# Nanobody substitutions against Orientia tsutsugamushi integrase

The target was an integrase from the bacterium Orientia tsutsugamushi, and the sequence used may represent a single domain of it. The site comprised several β-strands and neighbouring loops, where hydrophobic and basic side chains lay close together. No binding was measured; all structures and outcomes here were computed by a prediction model.

Target sequence: MPVKVFKFTQSALNEIKVPTKEEKIIKCRDIIERNLLWIISYTGFRRFYLGINIGGIYYKIKIGDSPDLTVAKARKKREEA

Starting nanobody, 121 residues: QVQLVESGGGLVQAGGSLRLSCAASGFTVRTGLMRWYRQAPGKEREWVAAIVPRSDTTYYADSVKGRFTISRDNAKNTVYLQMNSLKPEDTAVYYCNVVLYDDFWRSYEYWGQGTQVTVSA

Computed backbone of the complex, before any changes:
């Protein structure tokens, strides 16, 4: 399933429809912070992750749940990680 | 190997216009997240504009919205930044940037060397 790429805002994320059970998840990437991911599942989980390459190995690290963790804070957590 | 080469910078009076070019090699500009950044002396590098891979969708920083336009010419493998109604605060080194994706989970970032834009009052 293609990854959606757009500028993350609270309103843009709120407009992403919950995927069907057949679709399972929708993956989104921020155009500002390239390592910031947001994933919504058919069960309704909305989560921010960092994608980090270390030594040629890719890691996907959960940094918080949306909307409790805002876009602005998620971008700042990337700086701390 | 990925290369980005900016050109078109220079000195211009406030209210004037410039068009920056970013010639790309080693990848197809249509497939990259193409971005422009700028850095003024003593300030952090800031994002200016982006054009989404495989799409005509564009995004702009609030400070340039309505004045700057990012575009892509796939035949020339080149990205442009048309800068209109320039202000002294637009003075900076402008950088072309690309983010490439190889399997949706991995991303790679490349930078050009930059081109100086100076806007005089």
């Amino acid at each position: 399933m293609p990854v959606k790429v757009f500028k993350f805002t609270q309103s843009a994320l709120n407009e992403i429809k919950v995927p069907t059970k057949e679709e399972k998840i929708i993956k989104c990437r921020d155009i500002i912070e390239r390592n910031l991911l947001w994933i919504i599942s058919y069960t309704g989980f909305r989560r921010f992750y960092l994608g980090i390459n270390i030594g040629g190995i890719y890691y996907k690290i959960k940094i918080g749940d949306s909307p409790d963790l805002t876009v602005a804070k998620a971008r700042k957590k990337r700086e701390e990680a | 190997q990925v290369q980005l080469v900016e050109s078109g910078g220079g000195l211009v009076q406030a209210g004037g216009s410039l068009r920056l070019s970013c010639a790309a090699s080693g990848f197809t500009v249509r497939t990259g997240l193409m971005r422009w950044y700028r850095q003024a002396p003593g300030k952090e590098r800031e994002w200016v504009a982006a054009i989404v891979p495989r799409s005509d969708t564009t995004y702009y920083a609030d400070s340039v919205k309505g004045r700057f336009t990012i575009s892509r010419d796939n035949a020339k493998n080149t990205v442009y930044l048309q800068m209109n109604s320039l202000k002294p605060e637009d003075t900076a080194v402008y950088y072309c940037n690309v983010v490439l994706y190889d399997d949706f989970w991995r991303s790679y970032e490349y930078w050009g060397q930059g081109t100086q834009v100076t806007v005089s009052a």

Numbering runs sequentially along each chain, without an antibody scheme. Initially, the binder's CDR1, CDR2 and framework Trp47 met target residues Val5 to Lys7, Ile31 and Ile32. CDR3 reached the target's Arg29, Arg34 and a patch around Leu37, Ile39 and Tyr58.

All substitutions were in the binder. Each design was made from, and compared with, the best so far, called the incumbent.

## Y59R and Y108R

The binder's Tyr59, in CDR2, lay against the target's Phe6, Lys7 and Ile31, while Tyr108 in CDR3 grazed target Arg34. Carrying both arginines, the nanobody was predicted to be a far weaker binder than the starting design. No reliable pose emerged. Losing an aromatic ring and adding positive charge beside basic target residues could both have hurt.

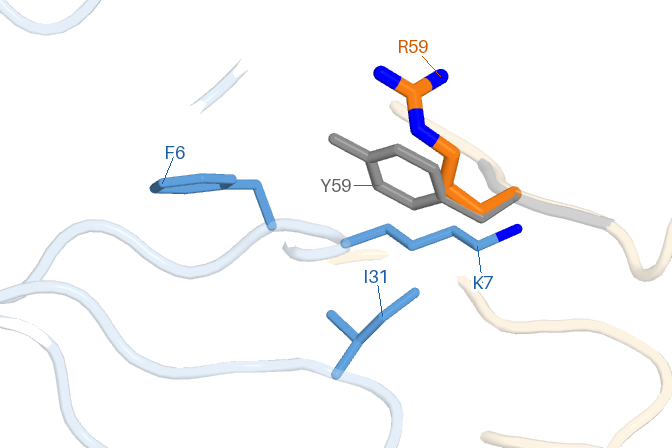
Y59R is overlaid on the earlier pose near target Phe6, Lys7 and Ile31, with the old side chain gray, the new one orange and target residues blue. Each close-up shows one of several predicted models, with close polar atoms joined by dashes; some don't hold up in repeat predictions, and the text doesn't count them.

## F104Y and R106P

In CDR3, Phe104 had no stable contact, and Arg106 rested on the target's Tyr58. The predicted affinity of this pair went down. The model could not place the binder with confidence. Proline may have restricted the loop, although the added hydroxyl at 104 was not tested separately.

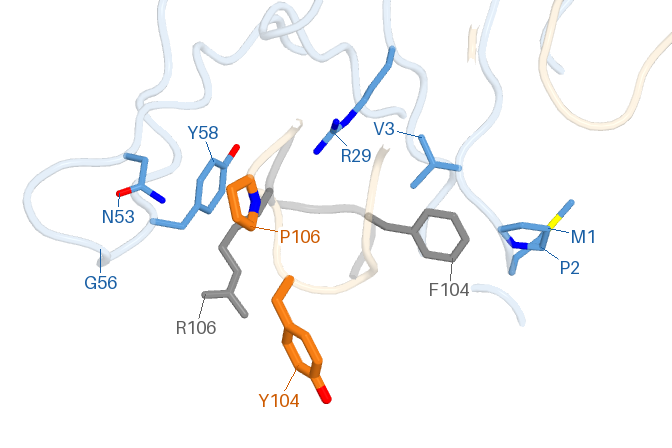
R106P and F104Y are shown with target residues including Val3, Arg29 and Tyr58.

## R106N and S107P

Beside the binder's Arg106, which touched target Tyr58, Ser107 hydrogen-bonded to target Arg34 through both backbone and side chain. Given these substitutions, the design was expected to fall far short of the incumbent. Its pose was uncertain. Proline has neither a hydroxyl nor a backbone NH, so it plausibly disrupted that bonding, though the asparagine may have contributed.

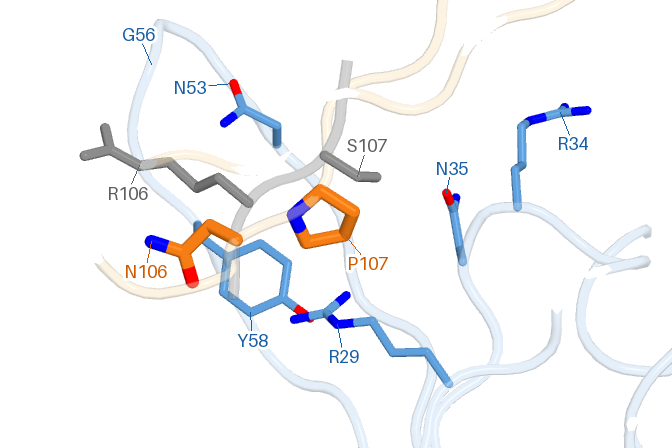
S107P and R106N are shown near target Arg29, Arg34, Asn35 and Tyr58.

## Y59F and F104L

The binder's Tyr59 covered target Phe6, Lys7 and Ile31, whereas Phe104 had no steady partner. With these two substitutions, predicted binding weakened sharply, and no dependable pose remained. The contacts did not explain so large a loss. Either the tyrosine hydroxyl or the ring at 104 may have mattered more than it appeared to.

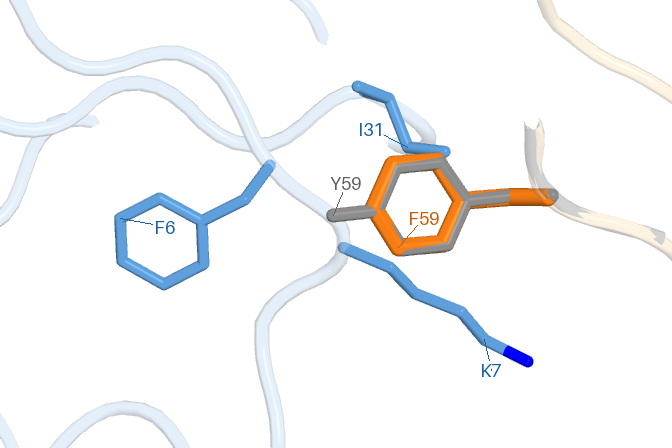
Y59F is overlaid on the earlier pose beside target Phe6, Lys7 and Ile31.

## L33V and S107T

Leu33 in CDR1 touched the target's Val5 and Ile31, and the binder's Ser107 bonded to target Arg34. The modelled affinity conferred by this pair trailed the incumbent's by a wide margin. There was no convincing placement. Valine may have been too short for the hydrophobic contact, or threonine's extra methyl may have crowded the loop.

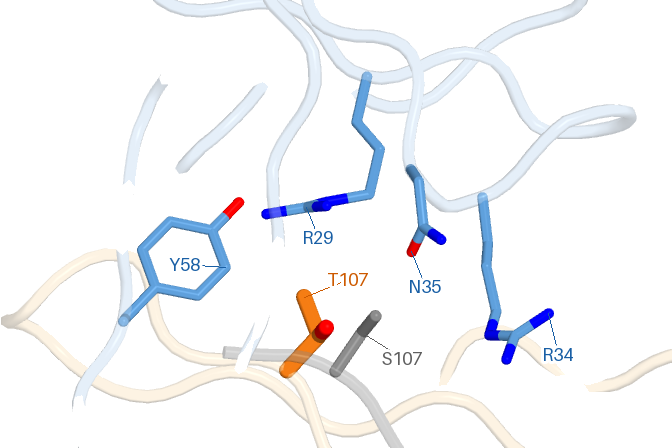
S107T is shown among target Arg29, Arg34, Asn35 and Tyr58.

## Y108T

The binder's Tyr108 only brushed target Arg34. As a result of Y108T, predicted affinity was neither appreciably gained nor lost, and the starting design remained the incumbent. Threonine made the same marginal contact, suggesting that the ring had contributed little.

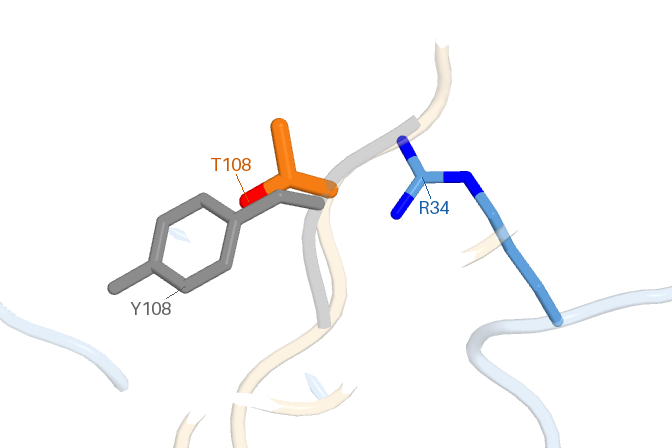
Y108T is shown beside target Arg34.

## A50K, Y59N and S107M

Ala50 in CDR2 scarcely reached target Ile31, the binder's Tyr59 lay on Phe6, Lys7 and Ile31, and its Ser107 bonded to Arg34. Carrying all three substitutions, the design was predicted to bind much more weakly. The model found no trustworthy pose. A charge near a hydrophobic residue, a lost ring and a lost hydroxyl were all possible causes.

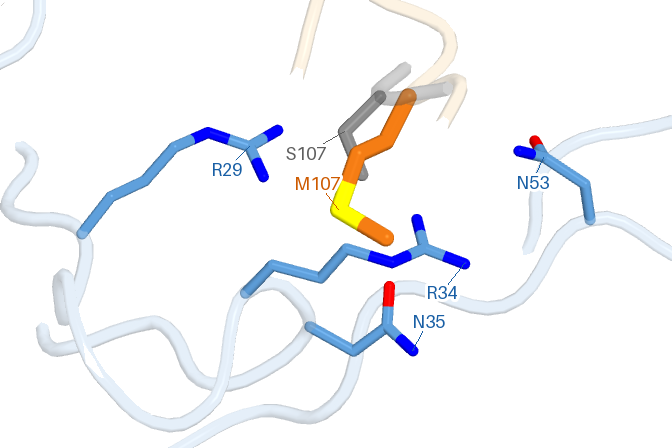
S107M is overlaid on the earlier pose near target Arg29, Arg34, Asn35 and Asn53.

## E109S

Glu109 in CDR3 lay against the target's Arg34 and formed a salt bridge with it. For E109S, computed affinity dropped steeply, and the pose became unreliable. Because this substitution stood alone, the loss belonged to position 109. Short, neutral serine presumably could not replace the charge pairing.

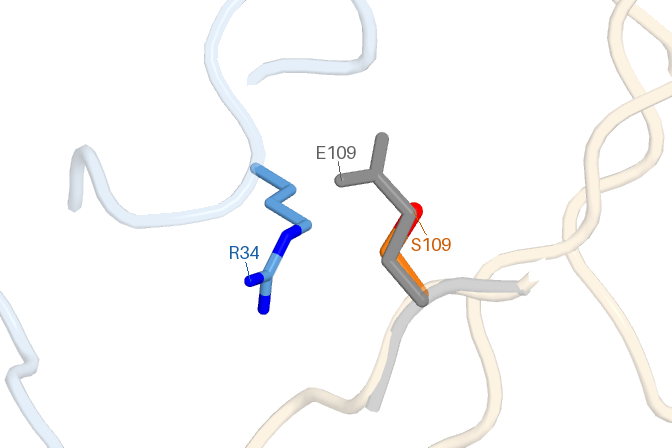
E109S is overlaid on the earlier pose beside target Arg34.

## P53I and W105F

Pro53 in CDR2 touched target Val5. The binder's Trp105 spread across target Lys27, Leu37, Ile39, Tyr58 and Lys60, with backbone hydrogen bonds to Arg29 and Tyr58. Given both substitutions, the design was expected to bind far less well than the incumbent. It had no well-defined pose. Phenylalanine probably covered less of this broad patch, though removing the proline could also have loosened CDR2.

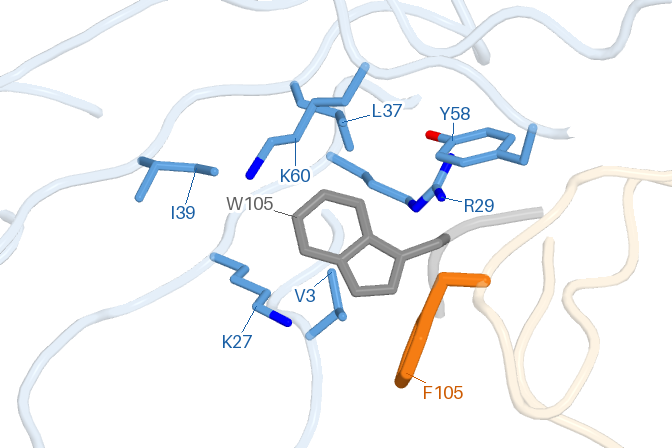
W105F is overlaid on the earlier pose among target residues including Lys27, Leu37, Ile39, Tyr58 and Lys60.

## F104W, Y108T and E109D

The binder's Phe104 lacked a steady contact, Tyr108 grazed target Arg34, and Glu109 formed a salt bridge with that arginine. With these substitutions, predicted binding improved, and this design became the incumbent.

Trp104 settled on the target's Lys27, Leu37, Ile39 and Lys60, and its backbone bonded to Arg29. The neighbouring Trp105 gave up target Lys27, Ile39 and its backbone bond to Tyr58. Thr108 now hydrogen-bonded to that tyrosine, while Asp109 kept the salt bridge. Two indoles may have covered the hydrophobic residues and lysine stems better than one. Y108T alone had made little difference, but no design isolated the other two substitutions.

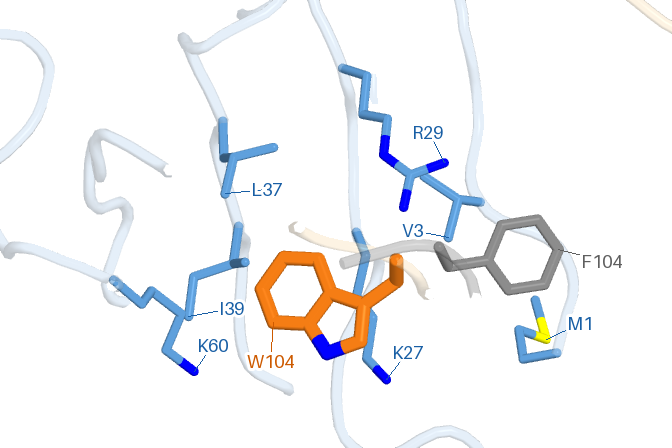
F104W is shown with target residues including Lys27, Arg29, Leu37, Ile39 and Lys60.

## Y59S, Y101R and D109S

The binder's Tyr59 contacted target Phe6, Lys7 and Ile31; in CDR3, Tyr101 rested on target Arg29 and Asp109 paired with Arg34. The predicted affinity of this design lay far below the incumbent's. No credible pose was found. Serine at 109 had already been damaging alone, and an arginine facing Arg29 may have added repulsion.

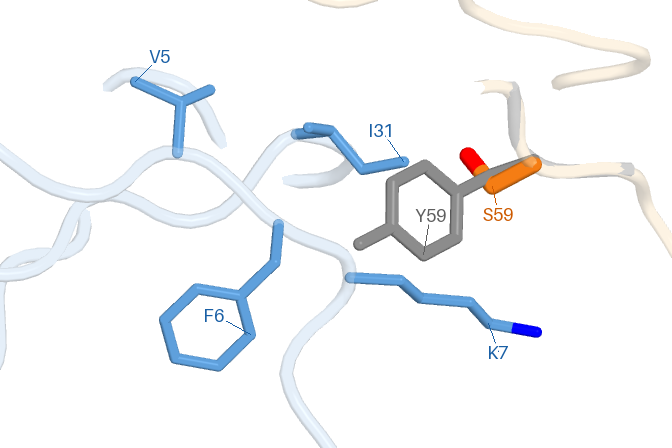
Y59S is overlaid on the earlier pose near target Val5, Phe6, Lys7 and Ile31.

## R106G

The binder's Arg106 leaned on target Tyr58. As a result of R106G, predicted affinity was gained, making this the new incumbent.

The glycine backbone hydrogen-bonded to target Arg29. Nearby, the binder's Asp102 reached target Tyr58, Ser107 bonded to Asn35, and Trp105 took back the Lys27 contact from Trp104. Removing the bulky arginine probably let the loop settle differently.

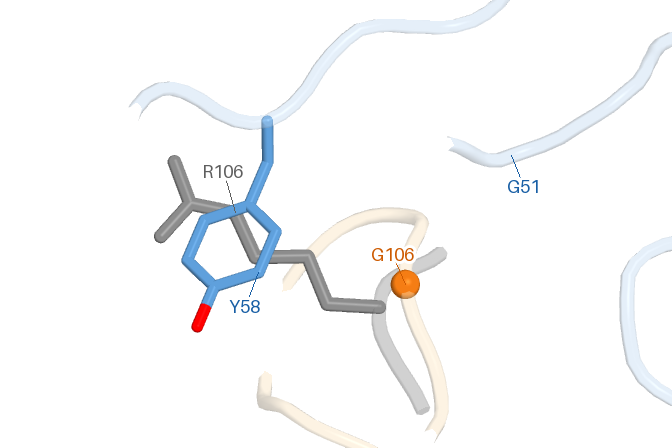
R106G is shown near target Gly51 and Tyr58.

## R30S and G106K

Arg30 in CDR1 had no lasting target contact, and the binder's Gly106 bonded through its backbone to target Arg29. Carrying both substitutions, the nanobody was predicted to be a stronger binder, and it replaced the incumbent.

Ser30 likewise found no steady partner, while Lys106 lay on target Tyr58 in place of the binder's Asp102. The binder's Val52 replaced Pro53 against target Val5, Tyr101 bonded to the Arg34 backbone, and Trp104 reached Val3, though Trp105 lost Lys27. Lysine may have fitted the rearranged loop well, or removing Arg30 may have eased repulsion from this basic target. The two effects could not be separated.

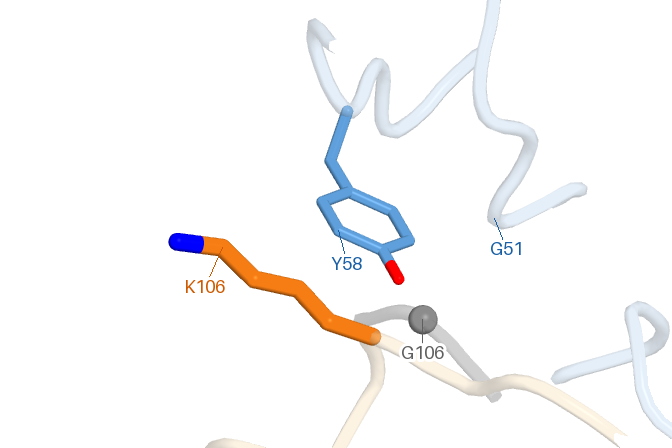
G106K is shown near target Gly51 and Tyr58.

## L33Y, Y101T and D109E

The binder's Leu33 touched target Ile31, Tyr101 engaged Arg29 and the Arg34 backbone, and Asp109 held the salt bridge to Arg34. Computed affinity for this combination was far lower, with no assured pose. Glutamate had formed that bridge in the starting design, so crowding at 33 or the lost tyrosine at 101 seemed likelier causes.

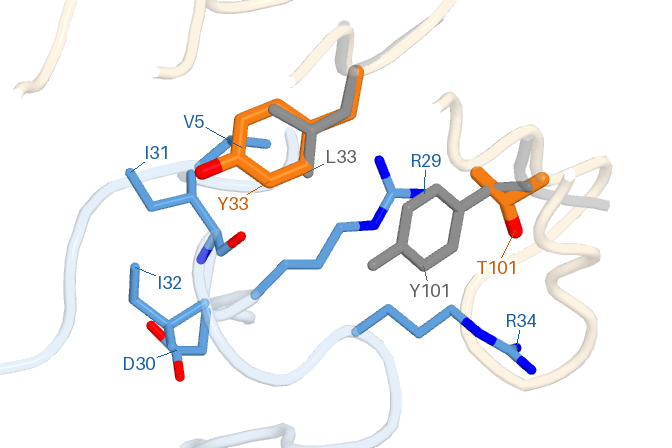
Y101T and L33Y are overlaid on the earlier pose near target residues including Val5, Arg29, Ile31 and Arg34.

## V99D

Val99 in CDR3 sat against target Arg34. Given V99D, the design was expected to fall well below the incumbent in binding.

The pose shifted, and Asp99 bonded to the backbone of target Asn35 rather than pairing with the arginine. The binder's Arg35 traded its bond to the target's Ile32 backbone for one to Asp30. Its Tyr101 lost the Arg34 bond and Trp104 lost Val3, although Leu33 regained Val5. Framework Glu44 also came near the like-charged target Glu79. Position 99 apparently needed nonpolar packing, even beside a positive charge.

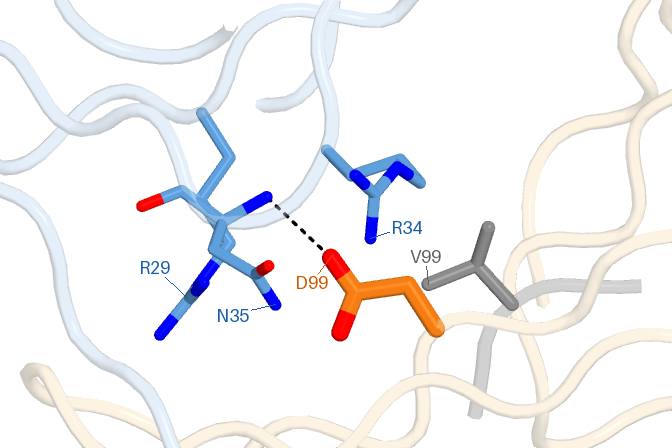
V99D is shown with target Arg29, Arg34 and Asn35.

## R35Y, V52L and W104Q

Arg35 in CDR1 bonded to the backbone of target Ile31 and Ile32, and Val52 in CDR2 touched Val5. The binder's Trp104 covered target Val3, Lys27, Leu37 and Ile39 and made a backbone bond to Arg29. With all three replaced, modelled binding weakened greatly, and the placement was doubtful. Losing the arginine's hydrogen bonds or the indole's surface could each have been enough.

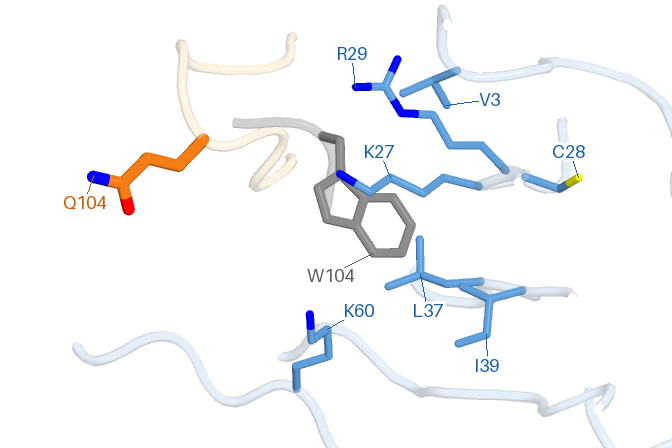
W104Q is overlaid on the earlier pose among target residues including Val3, Lys27, Arg29, Leu37 and Ile39.

## L33G, Y59L and T108S

The binder's Leu33 met target Ile31, Tyr59 lay on Phe6, Lys7 and Ile31, and Thr108 bonded to Tyr58. The affinity predicted for this design trailed the incumbent's badly. No firm pose was obtained. Serine retained a hydroxyl, so reduced packing around target Ile31 was the more plausible cause.

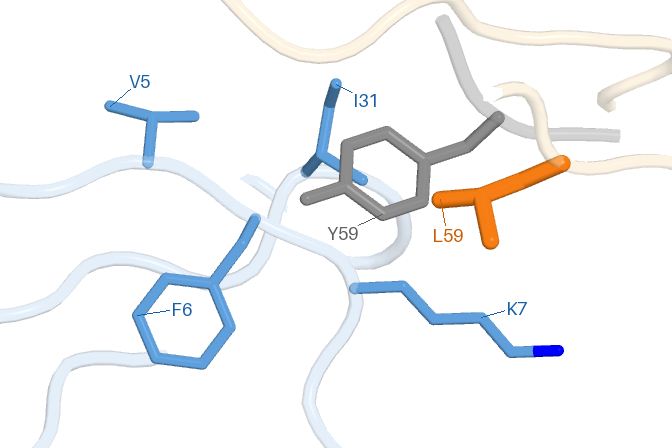
Y59L is overlaid on the earlier pose near target Val5, Phe6, Lys7 and Ile31.

## The final design

The best design overall came from the R30S and G106K step. Relative to the start, it carried R30S, F104W, R106K, Y108T and E109D. It was predicted to bind far better, and its interface was modelled with confidence.

Final sequence: QVQLVESGGGLVQAGGSLRLSCAASGFTVSTGLMRWYRQAPGKEREWVAAIVPRSDTTYYADSVKGRFTISRDNAKNTVYLQMNSLKPEDTAVYYCNVVLYDDWWKSTDYWGQGTQVTVSA

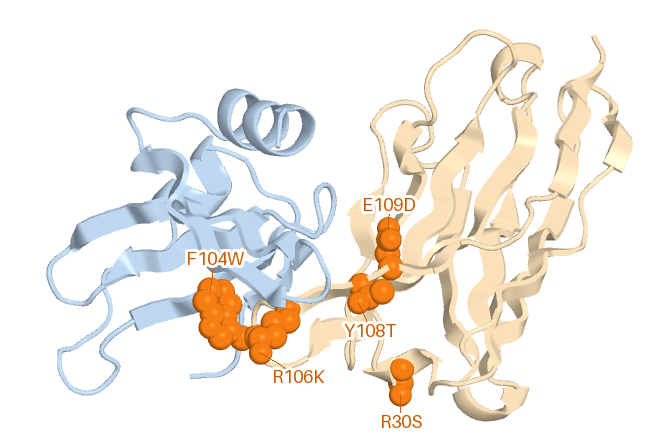
The whole final complex is shown with the target pale blue, the binder pale orange and the side chains that differ from the start as orange spheres.

## What this target wants from a binder

The predictions favored large aromatics at binder positions 104 and 105, where two tryptophans shared the target patch of Val3, Lys27, Leu37, Ile39, Tyr58 and Lys60. Around target Arg34, they favored an acid at binder position 109, nonpolar valine at 99, serine at 107 and tyrosine at 101. The evidence was clearest at 99 and 109, where single substitutions caused large predicted losses.

On the other side of the site, the favored designs kept the binder's Leu33, Trp47, Val52 and Tyr59 against target Val5 to Lys7, Ile31 and Ile32, with binder Arg35 bonding to the backbone. Every design that replaced Leu33, Tyr59 or Ser107 fared much worse, though always with other substitutions present.

There was more freedom at binder position 106, which accepted glycine or lysine, and at 108, where threonine could bond to target Tyr58. The predictions argued against neutralizing 109 or putting an acid at 99 and, less conclusively, against shrinking the interface aromatics or placing proline at 106 or 107.